The target was a putative MobA-like protein from unclassified Paracoccaceae.

Target sequence: MRGRDKLFEVVERTPILTRLVQYAQGCGAVYVTLPEPNHPRHDLLAGTQALPIYVPDAADGMSASIKRACAAVSGTSAKGMMILTGDLPDLTEAHFTQICTEWAKDQTRYVQAKDRDGKPGHPVIIPKSGWDDIETLQGDIGLRNILREKRIEYVSFKDYGPTLDLDTPEAWDAWRAAR

Starting minibinder sequence: QEEVLRFMEEALDRMRAAAEEPGPVGEIVRPHWAALVNMYEVLKERGASEEEARAAKRQARELMEQMERLVRRVLAQ

Backbone model:
């Protein structure tokens, strides 16, 4: 894929990590945030081309991980940063491919997935011009506050992959049972 | 810890020229460069226990070995 170094991809910790990394690798280099070098989850990267980003302050909230990723990407030639934050088990390769294809048309734009009800979710691509705003993230405040005032090119999907977020063991068990 | 930081500084120095290349080698090296820079900066800012420093050195070595394998694969094409 031409221009693979133009998109810096960040995948937050998830129980479905290997699958999401495989989907994201079609679009560019993939990074996975980890709290420390000796974390057991590091072994899950084996067999993938995903690279670690260490975030010792990950417990302070999602903003810490995104800020560290932004610092790392600023040292590269990337022109955009794709964020996947949360446990989104229904994301498919098609979601990633369509988002990346839309961003390639004009790499200066914010691009974000929407579910079938029009609710914005993930993946979301932040162009390089938006990275300075990331430094303003605080605590548990996510990208929503930054994105709210931006002109965003949305990619609408006919499913809930971009927004179905599972955050408890019970929700994961129910999801697995329904599949 | 000081030993691990010097190891990483030397690795970053060796990678710099390749990381600036526009072709397929540079496309492989830049992401690995970014990951190693993050690891280096975190250790420099926060320090590390002896165990954390050993893990970081091992992981930096593994990252560089992965990078080298990918570069060899691209050059063989």

All structures and binding effects described here were predicted by computation, and none was measured.

## Step 1: Positions 38 and 59

The starting design, the first template, received Asn38→Met + Gln59→Ile. Binder Asn38, on helix 2, had rested against target Ile53 and hydrogen-bonded to the Tyr54 backbone. Gln59, on helix 3, had hydrogen-bonded to the target's His42, Tyr54 and Pro37 backbone.

Predicted affinity fell. Met38 reached target Ile53, Arg68, Ala71 and Ala72, and Ile59 lay against Pro37 and His42, but nonpolar contact apparently did not repay the lost hydrogen bonds.

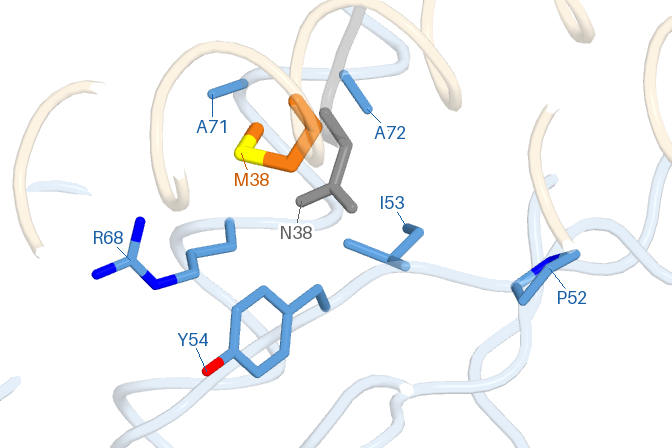
Asn38→Met near target Ile53, Tyr54 and Ala72, with the old side chain gray, the new one orange and target residues blue. The close-ups each come from a single predicted structure, whose polar contacts are dashed; the discussion ignores those that don't recur across predictions.

## Step 2: Positions 35 and 42

Ala35→Tyr + Val42→Gln altered helix 2, where Ala35 had grazed target Tyr31, Leu51 and Pro52, and Val42 had sat against Tyr54, Pro56 and Arg68.

The pair was predicted to impair binding severely. No reliable bound arrangement emerged, so crowding by the tyrosine ring and loss of valine's nonpolar fit remained conjectures.

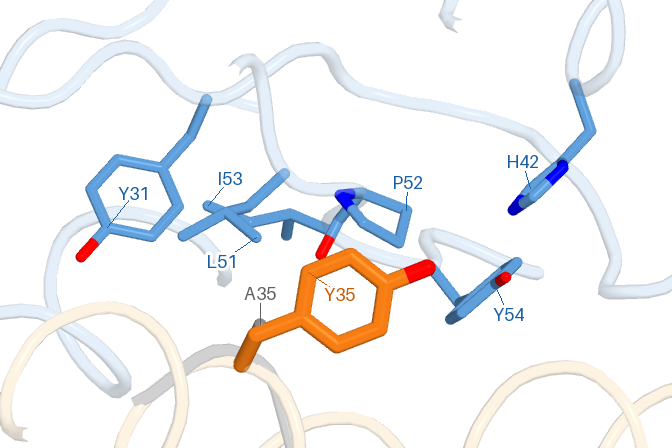
Ala35→Tyr, overlaid on the template's pose, near target Tyr31, Leu51 and Pro52.

## Step 3: Positions 30, 31 and 59

Next came Arg30→Phe + Pro31→Val + Gln59→Ser. Arg30 had formed a salt bridge with target Asp5 and a hydrogen bond with Ser77. Pro31 had touched target Ala29 and made a backbone hydrogen bond with Tyr31, while Gln59 had engaged target Pro37, His42 and Tyr54.

Predicted affinity fell steeply. The binder could not be placed with confidence, perhaps because polar anchors had been removed from both helices.

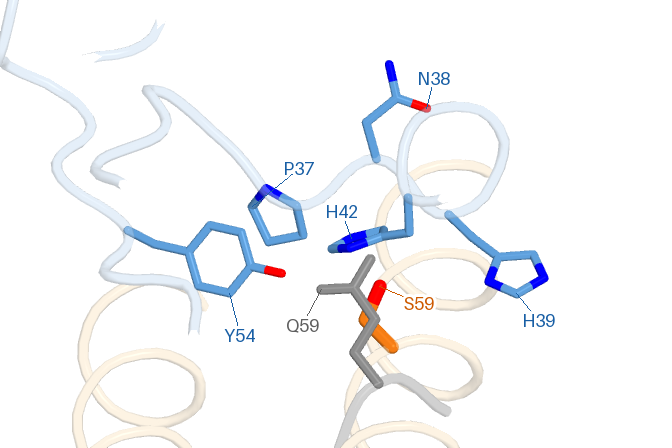
Gln59→Ser with target Pro37, His42 and Tyr54.

## Step 4: Positions 31 and 48

Pro31→Asn + Ala48→Gly replaced the proline beside target Ala29 and Tyr31, along with a loop residue that had no lasting target contact.

Predicted affinity rose, and the variant became the template. Asn31 kept the backbone hydrogen bond to target Tyr31, although the Ala29 contact and the bonds from Arg30 to target Ser77 and from Gln59 to target Tyr54 disappeared. The contacts did not explain the gain. Removing proline may have eased helix 2, or glycine may have suited the loop.

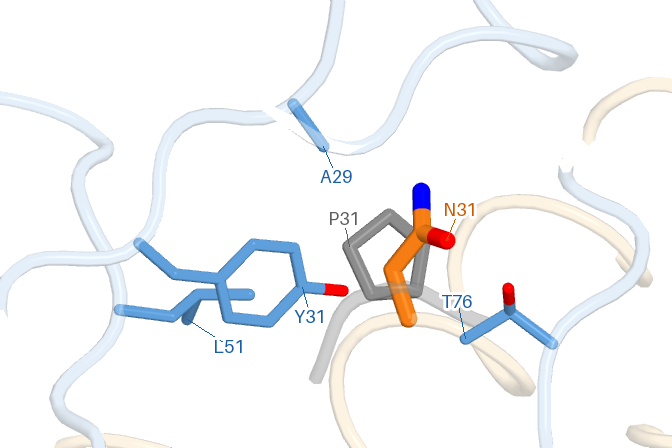
Pro31→Asn beside target Ala29 and Tyr31.

## Step 5: Positions 21, 56 and 74

Of the residues replaced in Glu21→Arg + Ala56→Trp + Val74→Ala, only Ala56, on helix 3, had steadily touched the target, at Pro37.

The combination was predicted to improve binding and was carried forward. Trp56 lay against both target Pro37 and Tyr54. Its broad ring plausibly covered surface that a methyl group could not reach, though its contribution was not isolated.

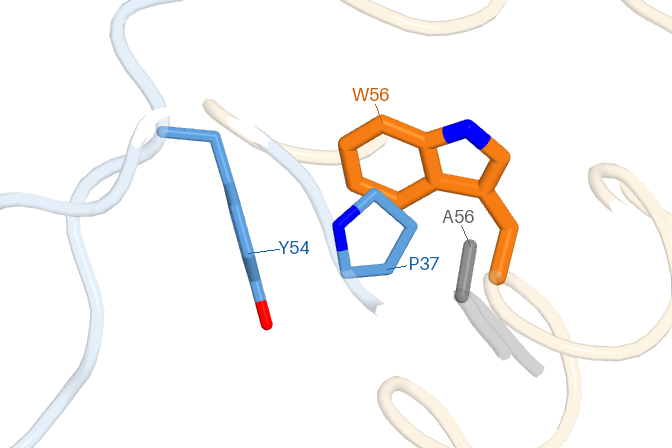
Ala56→Trp with target Pro37 and Tyr54.

## Step 6: Positions 38, 39, 59 and 61

This step combined Asn38→Gln + Met39→Leu + Gln59→Glu + Arg61→Val. Binder Asn38 had engaged target Ile53 and Tyr54, Met39 had touched that same tyrosine, and Gln59 had met target Pro37 and His42. Arg61 had no steady partner.

Predicted affinity declined. Gln38 and Leu39 preserved their predecessors' contacts, while Glu59 bonded to target Tyr54 but lost His42 and the bond to the Pro37 backbone. One possible cause was that a carboxylate, unlike an amide, cannot donate a hydrogen bond to a backbone carbonyl.

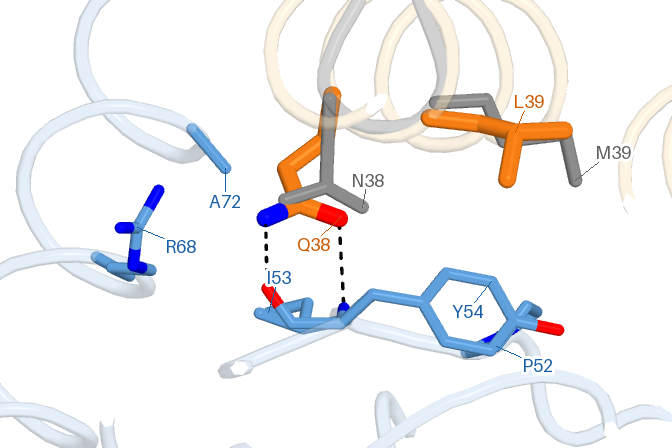
Asn38→Gln + Met39→Leu near target Ile53, Tyr54 and Ala72.

## Step 7: Positions 30 and 32

Before Arg30→Gln + His32→Trp, the template's Arg30 only brushed target Gly75, Thr76 and Ser77, and His32 leaned on target Leu51.

The substitutions were predicted to impair binding. Gln30 hydrogen-bonded to target Ser77, and Trp32 stayed on Leu51. On helix 3, Gln59 and Leu63 gained contacts, but Ala55 left target Pro37 and Gln59 lost its bond to that residue's backbone, suggesting an unfavorable shift.

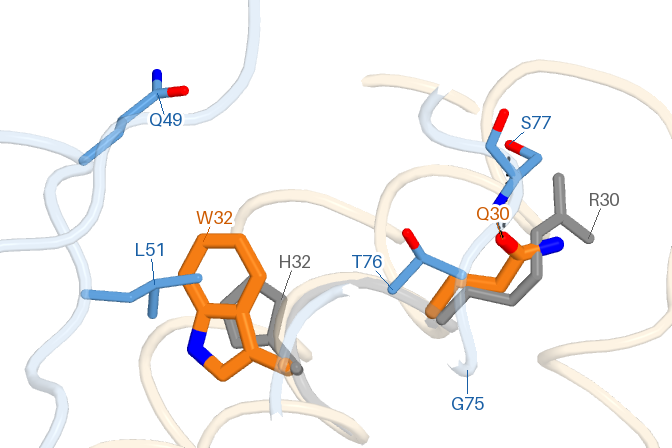
Arg30→Gln + His32→Trp near target Leu51 and Ser77.

## Step 8: Positions 1, 9, 46 and 62

In Gln1→Ser + Glu9→Arg + Arg46→Lys + Glu62→Lys, the only replaced residue with a steady contact was Arg46, against target Pro56.

Predicted affinity rose, making this the new template. Lys46 retained the contact, and the others formed none, so the interface offered no explanation. Replacing glutamates with basic residues made the binder more positive, which may have helped through longer-range electrostatics.

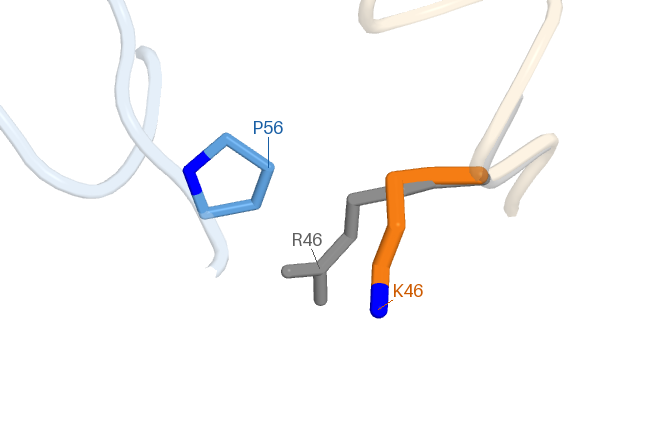
Arg46→Lys beside target Pro56.

## Step 9: Positions 3 and 57

Glu3→Arg + Lys57→Arg changed residues on helices 1 and 3 that had no persistent contact with the target.

Predicted affinity was essentially unchanged, and the template was retained. Neither arginine engaged the target, and extra positive charge was apparently not useful everywhere.

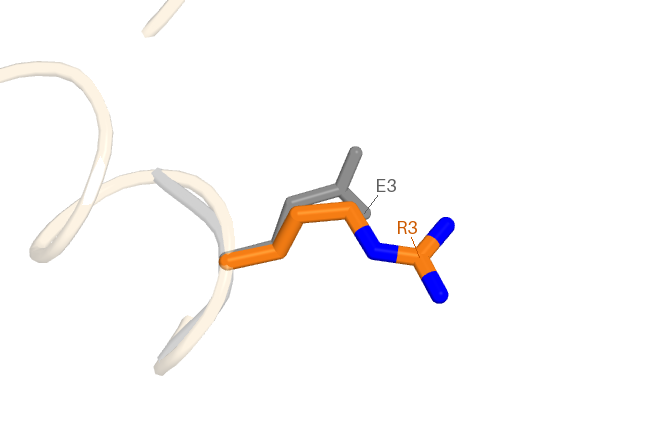
Glu3→Arg, with no target residue near enough to be drawn.

## Step 10: Positions 56 and 66

Trp56→Glu + Gln66→Val replaced the ring lying on target Pro37 and Tyr54 and the glutamine resting against target Gln49.

A large fall in predicted affinity followed. Glu56 still touched both of tryptophan's partners, but Val66 lost contact, and Gln59 no longer bonded to the target's Pro37 backbone. A carboxylate was probably a poor match for these largely nonpolar rings, though the loss at position 66 may also have mattered.

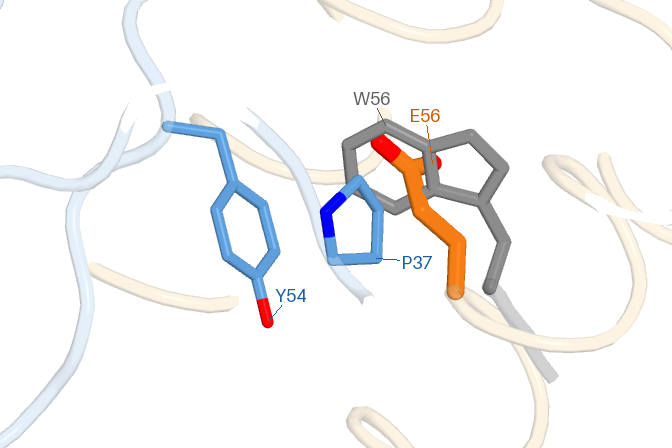
Trp56→Glu with target Pro37 and Tyr54.

## Step 11: Positions 34, 55 and 56

Ala34→Gly + Ala55→Gly + Trp56→Phe trimmed side chains that had touched target Ala72, Pro37, and Pro37 together with Tyr54, respectively.

Predicted affinity held about level, and the substitutions were not adopted. The glycines made only glancing contact, whereas Phe56 kept both partners. A smaller aromatic ring therefore seemed adequate and the alanine methyl groups dispensable, unless opposing effects cancelled.

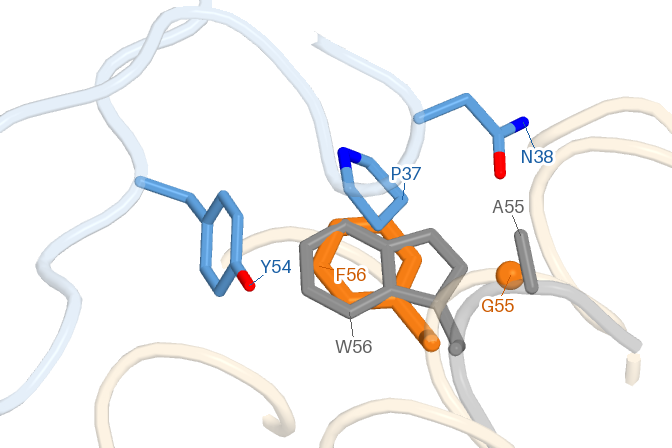
Trp56→Phe + Ala55→Gly near target Pro37, Asn38 and Tyr54.

## Step 12: Positions 56 and 70

Trp56→Asp + Leu70→Gln exchanged the aromatic partner of target Pro37 and Tyr54, and a leucine lying against target Gln49.

The pair was predicted to impair binding. Gln70 stayed on Gln49, while Asp56 left both rings and hydrogen-bonded to target Asn38. Gln59 again lost its bond to the target backbone. The new polar contact probably could not replace aromatic packing.

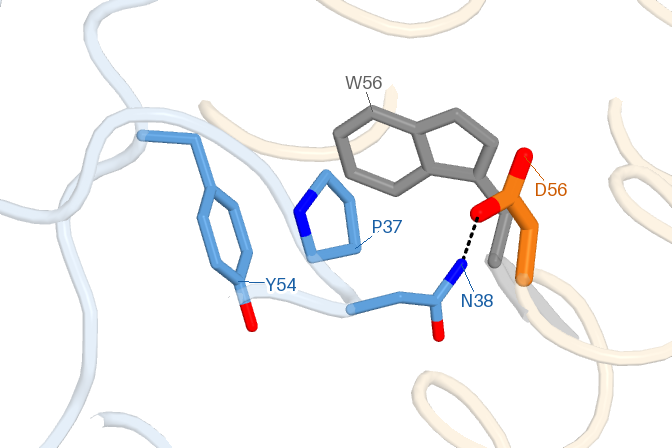
Trp56→Asp with target Pro37, Asn38 and Tyr54.

## Step 13: Positions 31 and 38

Asn31→Gln + Asn38→Gly involved the binder's backbone hydrogen bond with target Tyr31 and its contacts with target Ile53 and the Tyr54 backbone.

Predicted affinity dropped sharply. Gln31 kept its bond and added contact with target Ala29, but Gly38 held nothing. Loss of the side chain at position 38 was the likelier cause, perhaps compounded by glycine's tendency to loosen a helix.

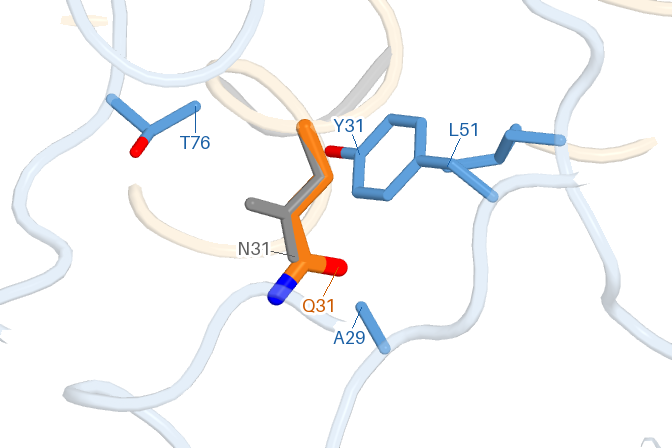
Asn31→Gln beside target Ala29 and Tyr31.

## Step 14: Positions 35 and 45

Ala35→Ile + Glu45→Leu replaced an alanine that had skimmed target Leu51 and Pro52 and a glutamate that had formed a salt bridge with target Arg68.

Binding was predicted to be greatly impaired. Ile35 pressed against target Tyr31, Leu51 and Pro52, but the salt bridge vanished, as did Asn31's backbone bond to Tyr31. Besides the lost charge pairing, the branched side chain may have propped helix 2 away from the target's strands.

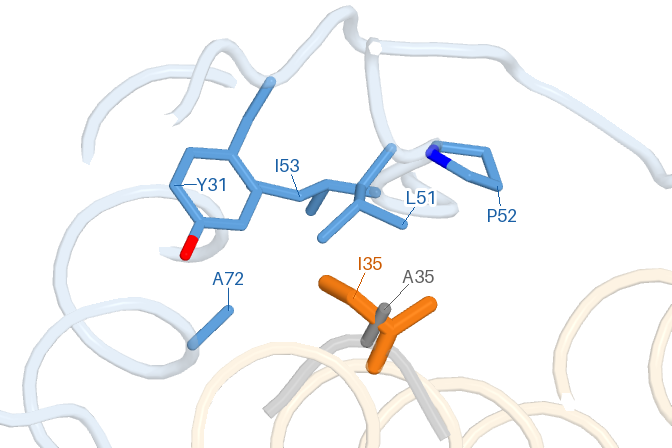
Ala35→Ile among target Tyr31, Leu51 and Pro52.

## Step 15: Positions 38 and 45

Asn38→Ile + Glu45→Asp changed the amide bonded to the target's Tyr54 backbone and the acid paired with target Arg68.

Predicted affinity fell far below the template's. Ile38 touched only target Ala72, and Asp45 had no steady partner. Isoleucine's side chain cannot hydrogen-bond, and aspartate, though still negative, was probably too short to reach the arginine.

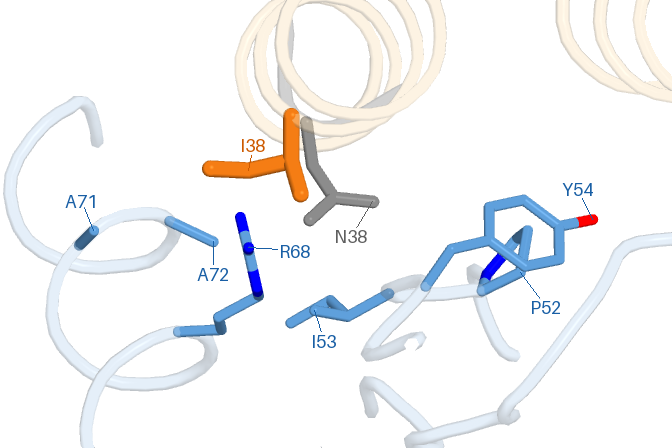
Asn38→Ile near target Ile53, Tyr54 and Ala72.

## Step 16: Positions 55 and 59

Ala55→Glu + Gln59→Tyr altered neighbors of target Pro37. Both had touched it, and Gln59 had also bonded to its backbone and lain against target His42.

The pair was predicted to impair binding markedly. Tyr59 preserved glutamine's interactions and added target Asn38, while Glu55 lost contact. These changes hardly explained so large an effect, though tyrosine's bulk or the new negative charge may have contributed.

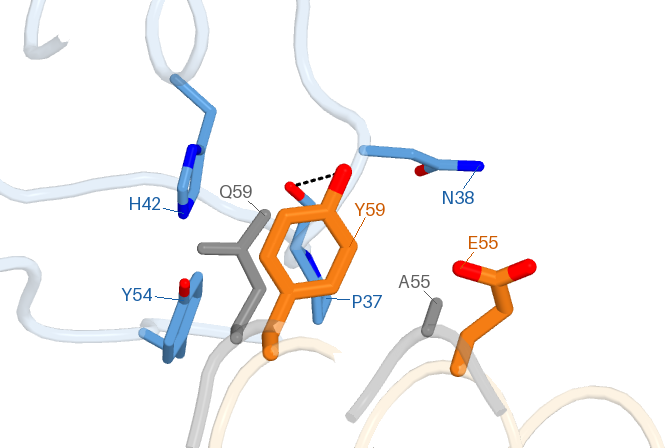
Gln59→Tyr + Ala55→Glu near target Pro37, Asn38 and His42.

## Step 17: Positions 31, 35, 45 and 66

The template next received Asn31→Met + Ala35→Met + Glu45→Gln + Gln66→Asn. In that order, the old residues had bonded to target Tyr31, grazed Leu51 and Pro52, paired with Arg68 and touched Gln49.

Predicted affinity fell substantially. Met35 reached target Tyr31, Leu51, Ile53 and Ala72, but the other new residues scarcely met the target. As in step 14, bulk at position 35 coincided with loss of the Tyr31 bond, and an uncharged residue 45 gave up the salt bridge. Either could have been costly.

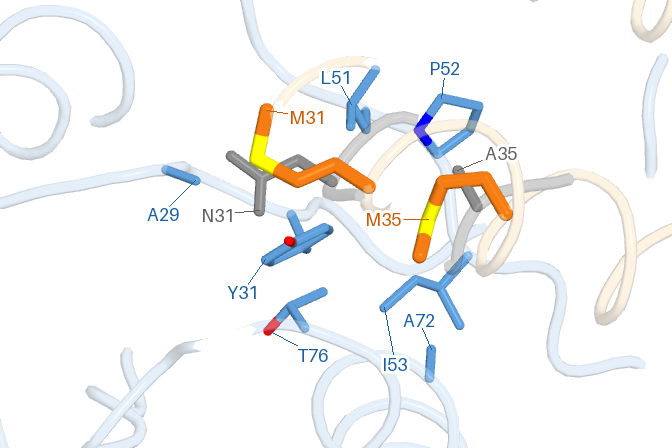
Ala35→Met + Asn31→Met near target Tyr31, Leu51, Ile53 and Ala72.

## Step 18: Positions 31, 39 and 42

Asn31→Leu + Met39→Phe + Val42→Asn ran along helix 2. Asn31 had bonded to target Tyr31, Met39 had rested on target Tyr54, and Val42 on target Tyr54 and Pro56.

The set was predicted to impair binding strongly. Leu31 and Phe39 broadened their contacts, and Asn42 bonded to the target's Tyr54 backbone, yet Glu45 lost its salt bridge with target Arg68. That loss, or the cost of burying an amide in valine's place, may have outweighed the additions.

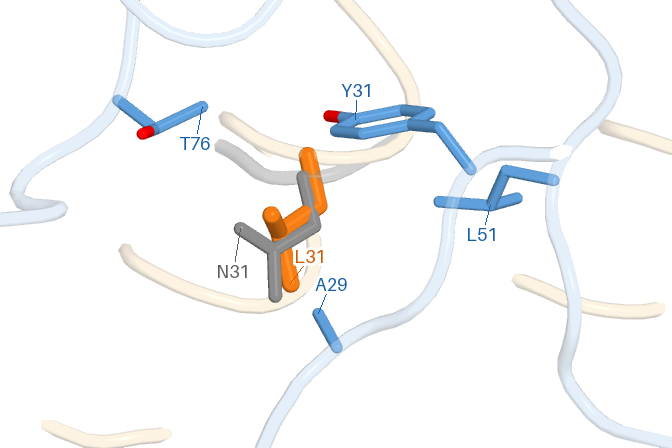
Asn31→Leu beside target Ala29, Tyr31 and Thr76.

## The resulting design

The best design was the template from step 8, whose predicted affinity was far above that of the start and whose interface was modelled with confidence. It carried Gln1→Ser + Glu9→Arg + Glu21→Arg + Pro31→Asn + Arg46→Lys + Ala48→Gly + Ala56→Trp + Glu62→Lys + Val74→Ala.

Final sequence: SEEVLRFMREALDRMRAAAERPGPVGEIVRNHWAALVNMYEVLKEKGGSEEEARAWKRQARKLMEQMERLVRRALAQ

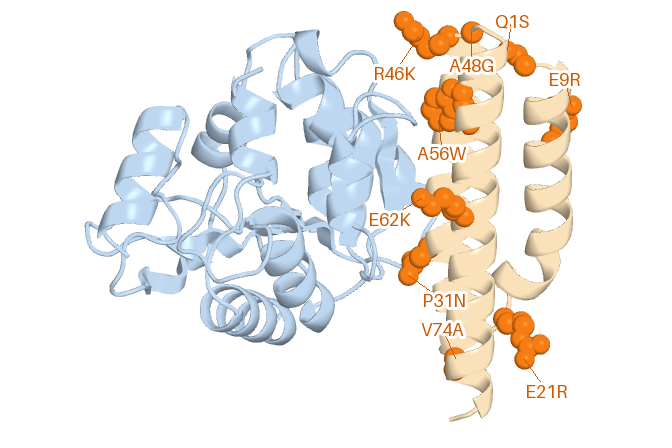
The whole final complex, with the target pale blue, the binder pale orange and side chains that differ from the start as orange spheres.

## What the predictions favored

Because substitutions always came in groups, preferences at single positions remained inferences. On binder helix 2, the predictions favored Asn31 with its backbone bond to target Tyr31, a small residue at 35, and Asn38 bonded to the target's Tyr54 backbone. They also favored nonpolar Met39 and Val42 against that tyrosine, and Glu45, with both the charge and the length to pair with target Arg68.

On helix 3, they favored tryptophan or phenylalanine at 56, spanning target Pro37 and Tyr54, and Gln59 bonded to the Pro37 backbone. Gln66 and Leu70 extended the interface to target Gln49.

The choices to avoid, by these predictions, were bulk at 35, an acid at 56, a polar amide at 42, and replacement of the binder's Asn38, Glu45 or Gln59. Added packing generally failed to raise predicted affinity when a hydrogen bond to the target's backbone or the Arg68 salt bridge was lost along with it.